# Recognition of a thioesterase strand surface by a nanobody

A surface built largely from β-strands poses a mixed chemical problem: nonpolar side chains that gain from burial lie beside polar and charged ones that are costly to strip of water. A binder has to accommodate both. The site considered here, on a thioesterase from a Flavobacteriales bacterium, is such a surface, bordered by loops and helices, and the binder is a nanobody. All structures and binding outcomes below come from computational prediction rather than measurement.

Target sequence, possibly one domain of the protein: MYQKTHTEFFRIRYGETDRMGYAYYGHYAEFFEVARVEFLRKAGLSYKELEERGFLLPVYSYNVKFYKPAFYDDVITVEVKLTEVKASRLVFGYKTFNQDGIQLNEAQTTLVMVSKENGKPTRIPVFFRKLIFGE

Starting nanobody: QVQLQESGGGLVQAGGSLRLSCAASGRTFSTVAMGWFRQAPGTEREFVAAIYWDSGFTYYADSVKGRFTISIDKAKNTVYLQMNSLKPEDTAVYYCAALVERGYRLTFGYWGQGTQVTVSS

Folding the sequences together gives this model.
Amino acid sequence: MYQKTHTEFFRIRYGETDRMGYAYYGHYAEFFEVARVEFLRKAGLSYKELEERGFLLPVYSYNVKFYKPAFYDDVITVEVKLTEVKASRLVFGYKTFNQDGIQLNEAQTTLVMVSKENGKPTRIPVFFRKLIFGE
Amino acid sequence: QVQLQESGGGLVQAGGSLRLSCAASGRTFSTVAMGWFRQAPGTEREFVAAIYWDSGFTYYADSVKGRFTISIDKAKNTVYLQMNSLKPEDTAVYYCAALVERGYRLTFGYWGQGTQVTVSS
Repeated sequence: MYQKTHTEFFRIRYGETDRMGYAYYGHYAEFFEVARVEFLRKAGLSYKELEERGFLLPVYSYNVKFYKPAFYDDVITVEVKLTEVKASRLVFGYKTFNQDGIQLNEAQTTLVMVSKENGKPTRIPVFFRKLIFGE
Repeated sequence: QVQLQESGGGLVQAGGSLRLSCAASGRTFSTVAMGWFRQAPGTEREFVAAIYWDSGFTYYADSVKGRFTISIDKAKNTVYLQMNSLKPEDTAVYYCAALVERGYRLTFGYWGQGTQVTVSS
């Protein structure tokens, strides 16, 4: 459950590169978001369904260590997994590889479960725990 | 259009081995990678392994690393999954899938019908 890993694949498009020809570092936030959203969707919970149930899952912190660049037209593999669960927080870890198997970066996002009703952090609800953790 | 046909599934004892095959036909030239997925009853389909068509680089789910090996024979347009040290937890329908570019997205857009693998204790 906790160790469940999800993988997404992206082709680096011309518009995603900077003047140096590298995938612009800011676009990795989008790649990681797609991977995280699909992780949850595959576990049975879309972000839309979470919102319909009265919850939001905003990012609290985001960090990336960049090892090597990706270039235009590279195909990258983004691996995402849930690494920590706290009362109101989820931590996801990411690793990115190019088509030759070279690790390009590693990253972490911390998200906070927030109630739509009052805009404040709240405990991760039971339905979420059952779907994502099997509890 | 890419058509995928799996074969090689069956019943095997725990600790045993099976080799799955997936024959690809049709317009395969746009395939970026081939993958294997599996689905046990009452669960969502999960990623098992992928191989990049051009480079041959492989990627594995943690649950199968060291036990499963994905490979391709480009001349036959066939991808293989060698499954060793099988466990009852590996029991599932195994699906072959092709990763293709659709617009600006890469998706597993073509799937086989699946082949049943059952691992008995």

Residues are numbered sequentially along each chain, without an antibody numbering scheme. In the starting model, the nanobody's CDR2 loop lies across the target's strands and its Q99–G101 loop, CDR3 meets target F9, F10, R11 and R13, and CDR1 touches target V75. Every substitution is in the binder, and each mutant is made from and compared with the incumbent, the best design so far.

## The strand face beneath CDR2 and CDR3

Y59F removes the hydroxyl from a CDR2 tyrosine that rests against target T7, T77, E79 and F97 and hydrogen-bonds to E79. The substitution is predicted to be neutral, and the incumbent stays. The phenyl ring now meets target F9 and T77, suggesting that nonpolar contact can make up for the missing hydrogen bond.

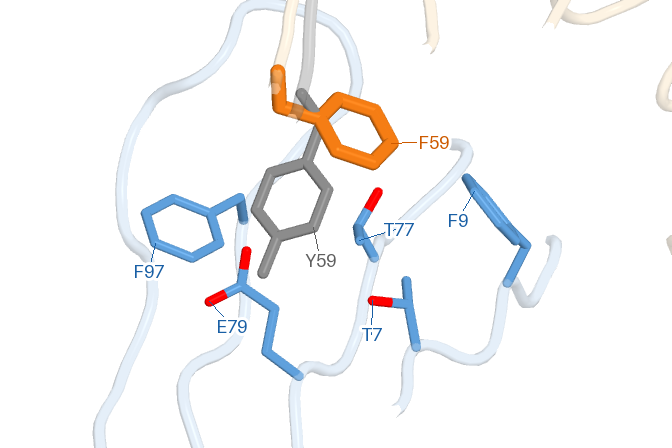
Y59F near target T7, F9, T77, E79 and F97, with the old side chain gray, the new one orange and target residues blue. Only one of the repeated predictions is pictured each time, with dashes for its possible hydrogen bonds; the discussion ignores those that don't recur across predictions.

Y104W/L106Q/F108V alters CDR3, where Y104 touches target R13, L106 lies among target F9, F10, R11 and V75, and F108 meets target F9. The combination is predicted to be deleterious. No reliable bound arrangement emerges; loss of nonpolar bulk around target F9 is a plausible cause, although no single substitution can be blamed.

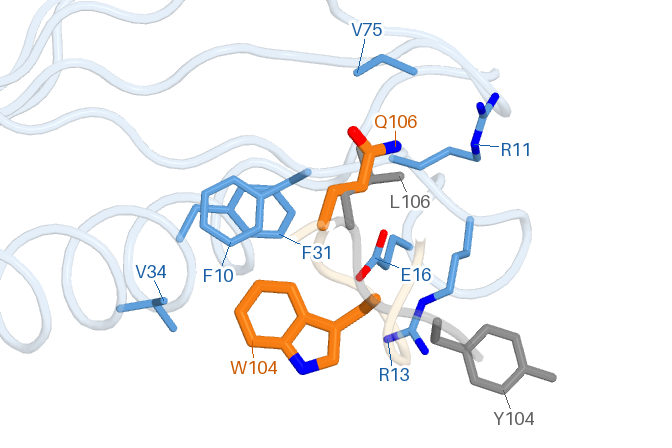
L106Q and Y104W with target F10, R11, R13, F31, V34 and V75.

Y59S replaces the ring lying over target T7, T77, E79 and F97 with a short polar side chain. Its predicted effect is deleterious, and the mutant cannot be placed with confidence. Since phenylalanine is tolerated, the nonpolar body of tyrosine probably matters more than its hydroxyl.

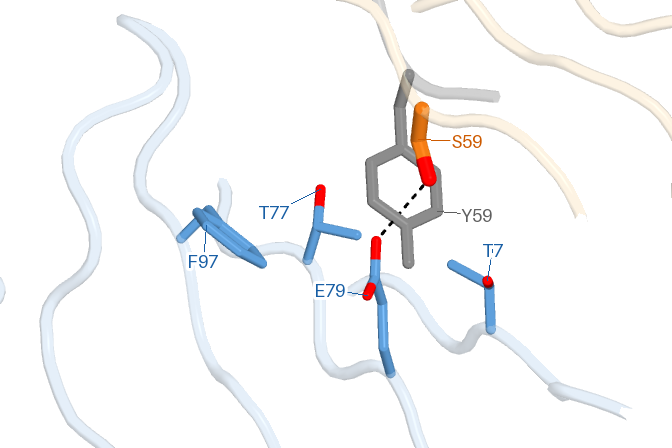
Y59S beside target T7, T77, E79 and F97.

Binder Y52, also in CDR2, contacts target F9, V75 and Q99 and hydrogen-bonds to T77. Y52R is predicted to be deleterious. The arginine's contacts are uncertain, but burying a charge beside target F9 and V75 would probably be costly.

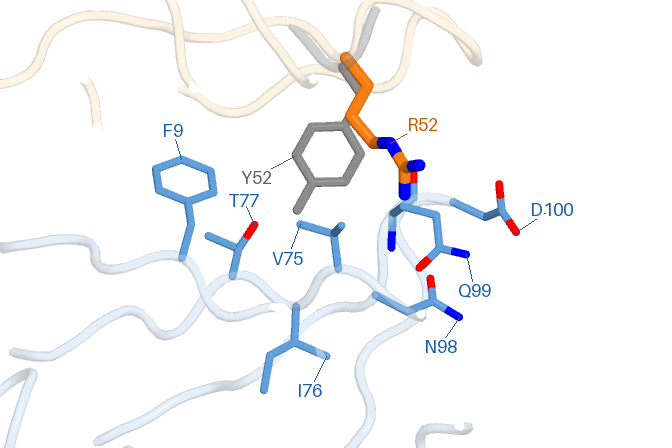
Y52R laid onto the incumbent's pose, near target F9, V75, T77 and Q99.

Y59Q puts a flexible amide where tyrosine covers target T7, T77 and F97 and bonds to E79. The prediction is deleterious, with no dependable pose. Glutamine reaches further than serine and can donate hydrogen bonds, yet apparently neither property replaces nonpolar surface.

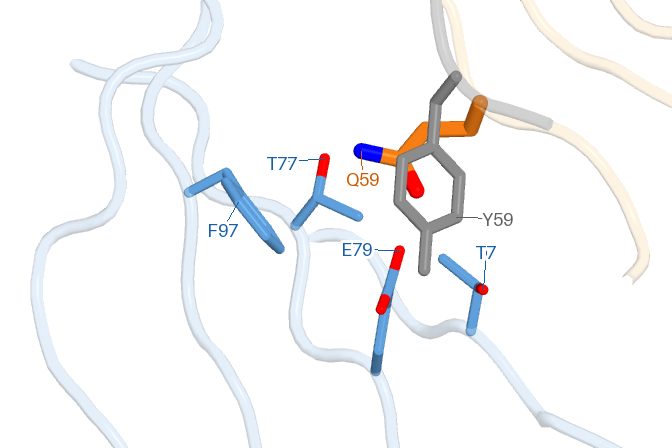
Y59Q with target T7, T77, E79 and F97.

F57L exchanges the CDR2 ring lying along target Q99, D100 and G101 for a branched aliphatic group. This mutant is predicted to be deleterious, and its position on the target is unresolved. Hydrophobicity alone seems insufficient here; a flat ring may fit better against the loop's peptide groups.

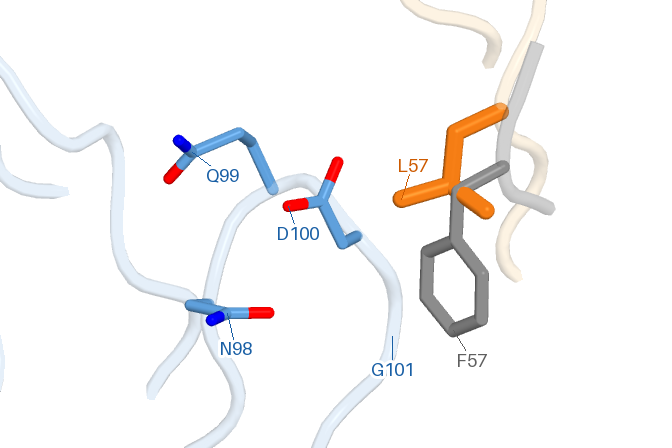
F57L next to target N98, Q99, D100 and G101.

V32L/Y52Q/Y59N enlarges the CDR1 residue touching target V75 and puts amides in place of the tyrosines that flank target T77. Together these substitutions are predicted to be deleterious. The model offers no trustworthy contacts. Losing both rings could explain the result, while the effect of V32L remains unknown.

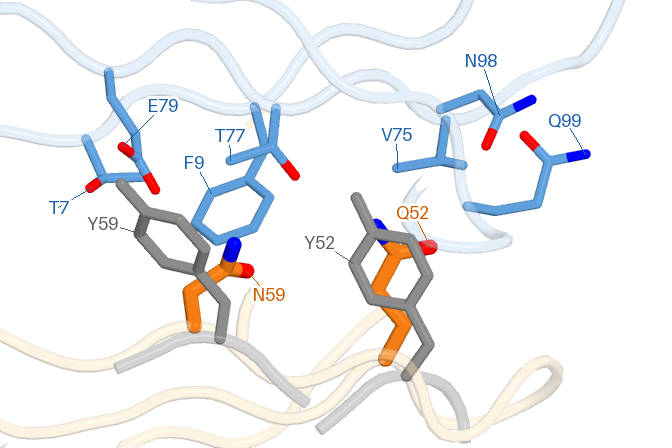
Y52Q and Y59N among target T7, F9, V75, T77, E79 and Q99.

In F57T/Y104K/F108M, the replaced rings touch the target's Q99–G101 loop, R13 and F9, respectively. The predicted outcome is deleterious, without a well-defined complex. Aromatic surface is removed from both CDR2 and CDR3, which probably weakens packing, but the contributions cannot be separated.

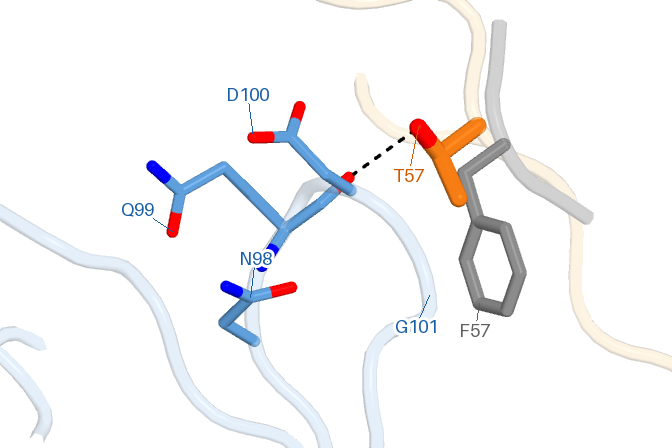
F57T beside target N98, Q99, D100 and G101.

L99Y introduces a ring at the base of CDR3, where leucine touches target F9. It is predicted to be deleterious, so the starting design remains the incumbent. Tyrosine may be too large for this space, though without a credible pose that is conjecture.

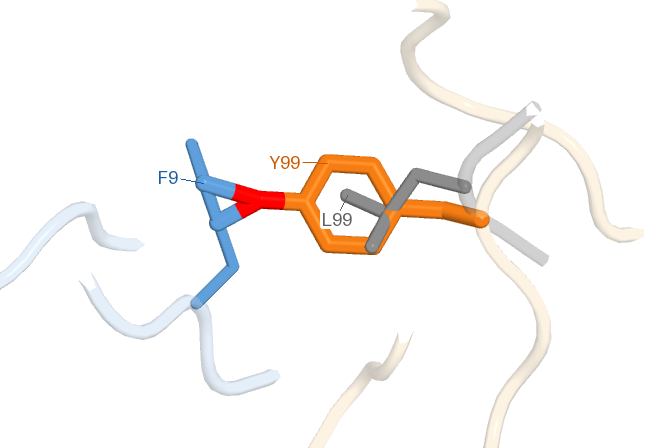
Binder substitution L99Y next to target F9.

## CDR2 between the strands and the Q99–G101 loop

F57W enlarges the ring facing target Q99, D100 and G101. The substitution is predicted to be beneficial, and the mutant becomes the incumbent. Tryptophan keeps the loop contacts and also reaches target F97, while binder framework residue R45 gains a backbone hydrogen bond to target K42. Taken with the leucine result, this suggests that the site rewards a broad aromatic face.

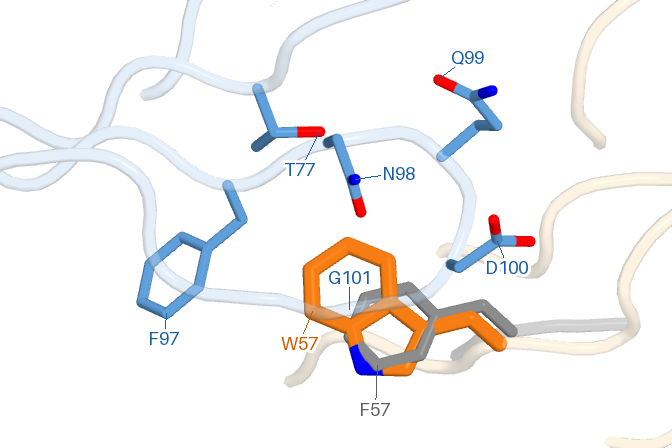
F57W with target T77, F97, N98, Q99, D100 and G101.

With W57 in place, Y52R again replaces the tyrosine contacting target F9, V75, T77 and Q99. Against this incumbent it is predicted to be strongly deleterious. No convincing pose is found, consistent with a charged group being ill suited to a largely nonpolar patch in either background.

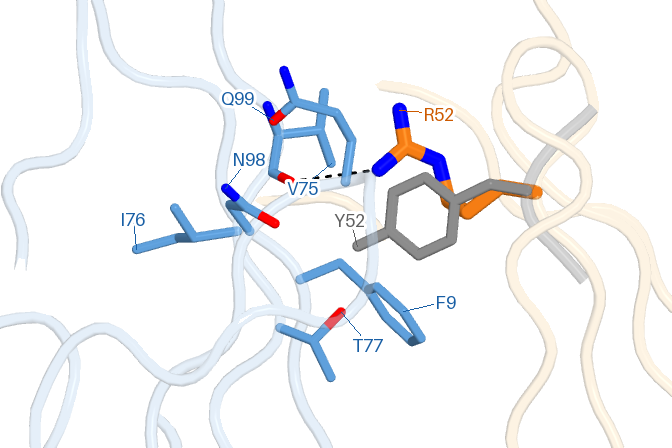
Y52R near target F9, V75, I76, T77, N98 and Q99.

Binder S55 hydrogen-bonds to the backbone of target Q99. Its replacement in S55F is predicted to be deleterious and leaves the binding geometry uncertain. Phenylalanine has no side-chain donor and may also crowd the target loop.

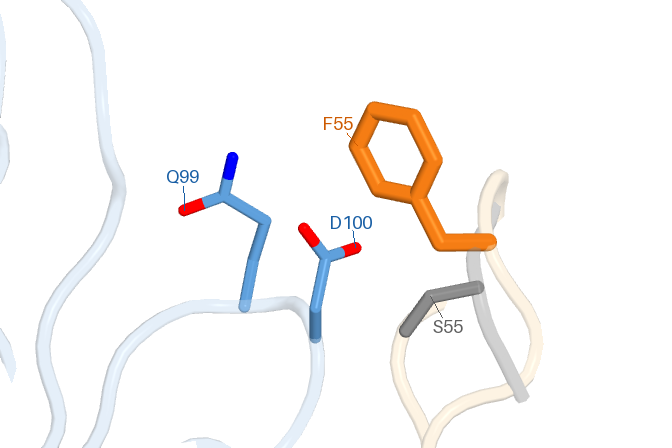
S55F beside target Q99 and D100.

Y59L replaces a tyrosine that, in this incumbent, touches target T7 and E79 and hydrogen-bonds to the latter. The change is predicted to be neutral and is not carried forward. Leucine only grazes target T7 and T77; binder W57 gains contact with T77, while binder D62 loses a salt bridge to target K81. These shifts may offset one another. Like Y59F, the result suggests that a sizeable nonpolar residue can serve without the hydrogen bond.

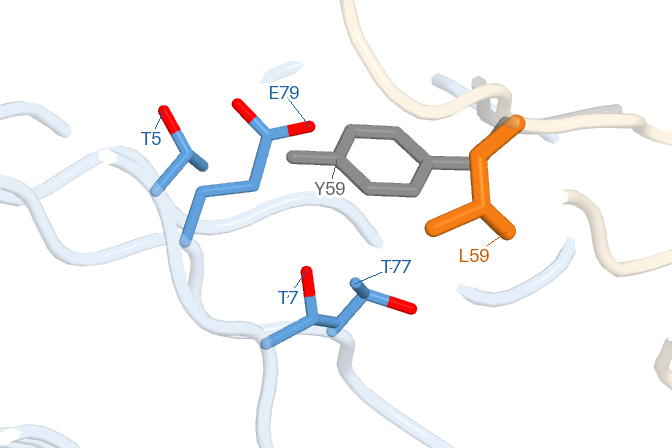
Y59L with target T5, T7, T77 and E79.

Y52F deletes the hydroxyl that bonds to target T77, leaving the ring that contacts target F9, V75 and Q99. The predicted effect is beneficial, and F52 joins W57 in the incumbent. The ring retains its partners, and binder W57 now touches target T77. The hydrogen bond may not have repaid the cost of burying the hydroxyl, or its removal may let tryptophan settle closer.

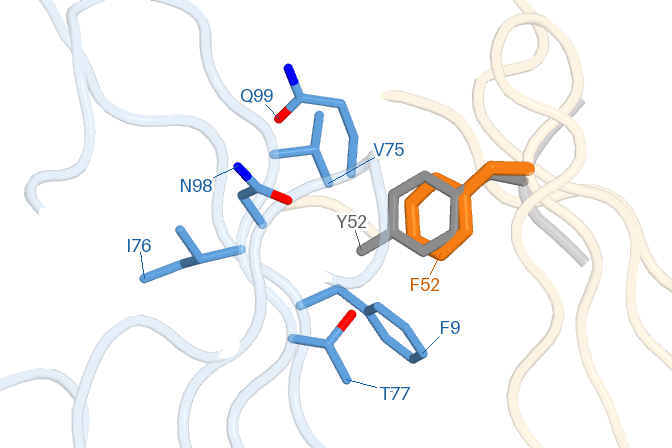
Y52F among target F9, V75, T77, N98 and Q99.

## The F9 strand and its surroundings

F29D/R102G/F108W changes a CDR1 and a CDR3 residue that lack persistent target contacts, along with the CDR3 ring touching target F9. The set is predicted to be beneficial, and all three substitutions enter the incumbent. W108 still meets target F9, while D29 and G102 make no lasting contact. Nearby, binder Y104 gains target F10 and F31, and binder R105 gains F10. Glycine's flexibility or the larger ring might reposition CDR3, but no mutant isolates the cause.

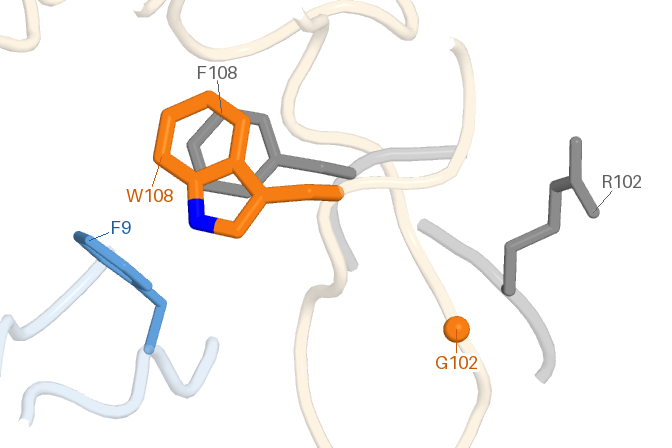
F108W and R102G, shown with target F9.

Binder L106 forms a main-chain hydrogen bond with target F9 and nestles against target F9, F10, R11 and V75. L106D is predicted to be strongly deleterious. Aspartate keeps the main-chain bond and the R11 and V75 contacts, even forming a salt bridge with R11, but loses the packing against F9 and F10. Binder R105 also loses its contact and salt bridge with target E38, and binder E101 approaches the like-charged target D73. The new ion pair apparently cannot compensate for lost nonpolar burial and these disturbances.

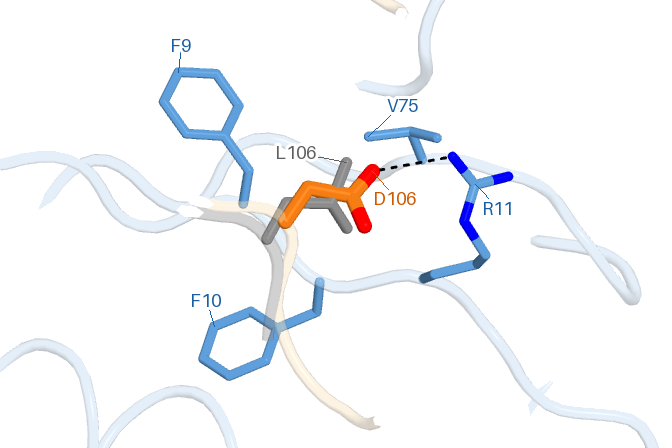
L106D beside target F9, F10, R11 and V75.

W57F/Y59L/R105L spans CDR2 and CDR3. In the incumbent, W57 covers target T77, F97 and Q99–G101; Y59 touches target T7 and bonds to E79; and R105 lies along target F10 and V34, forming salt bridges with E8 and E38. The mutant is predicted to be deleterious and is set aside. F57 no longer reaches target T77, L59 shifts to target F9 and T77, and L105 keeps only target F10 and V34. Because Y59L alone is neutral in an earlier background, the smaller ring and missing salt bridges are likelier causes, though neither is isolated here.

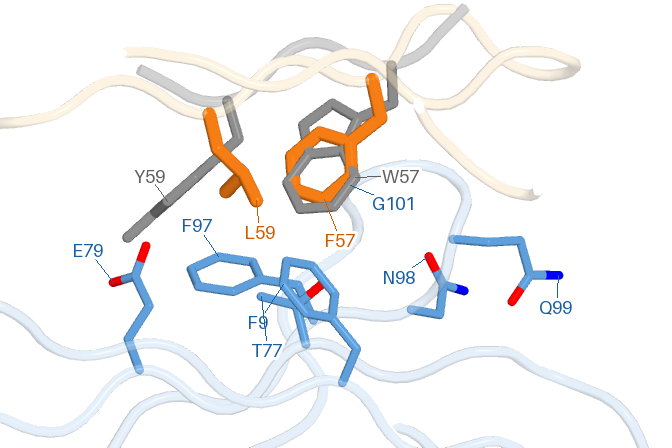
W57F and Y59L with target F9, T77, E79, F97, Q99 and G101.

## The assembled interface

The best design carries F29D/Y52F/F57W/R102G/F108W. Relative to the start, these substitutions together are predicted to be strongly beneficial, and the interface is modelled with confidence.

Its sequence is: QVQLQESGGGLVQAGGSLRLSCAASGRTDSTVAMGWFRQAPGTEREFVAAIFWDSGWTYYADSVKGRFTISIDKAKNTVYLQMNSLKPEDTAVYYCAALVEGGYRLTWGYWGQGTQVTVSS

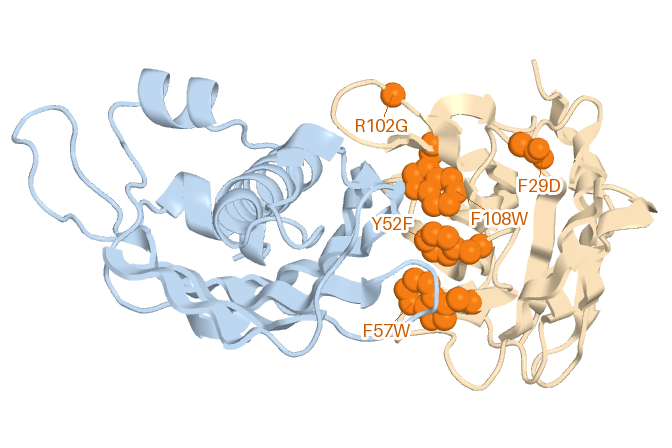
The whole final complex, with the target pale blue, the binder pale orange and side chains that differ from the start as orange spheres.

The predictions favor nonpolar coverage of target F9 and V75, supplied chiefly by binder F52 and L106, with V32, L99 and W108 alongside. Of the residues tried, position 52 does best with a plain phenyl ring, and position 57 with tryptophan, which spans target T77, F97 and the Q99–G101 loop. Serine at 55 offers that loop a small hydrogen-bonding group. Position 59 accepts tyrosine, phenylalanine or leucine.

Around this center, the favored model sets binder Y104 against target F10, F31 and V34 and matches charges: binder R105 with target E8 and E38, binder E101 with target R11, and binder D62 with target K81. None of these binder residues is tested alone, so their individual worth is less certain.

The predictions disfavor arginine at 52, aspartate at 106, leucine at 57, serine or glutamine at 59, and the bulky rings tried at 55 and 99. Above all, they favor preserving close nonpolar packing at the center, even where a polar side chain there would provide a hydrogen bond or salt bridge.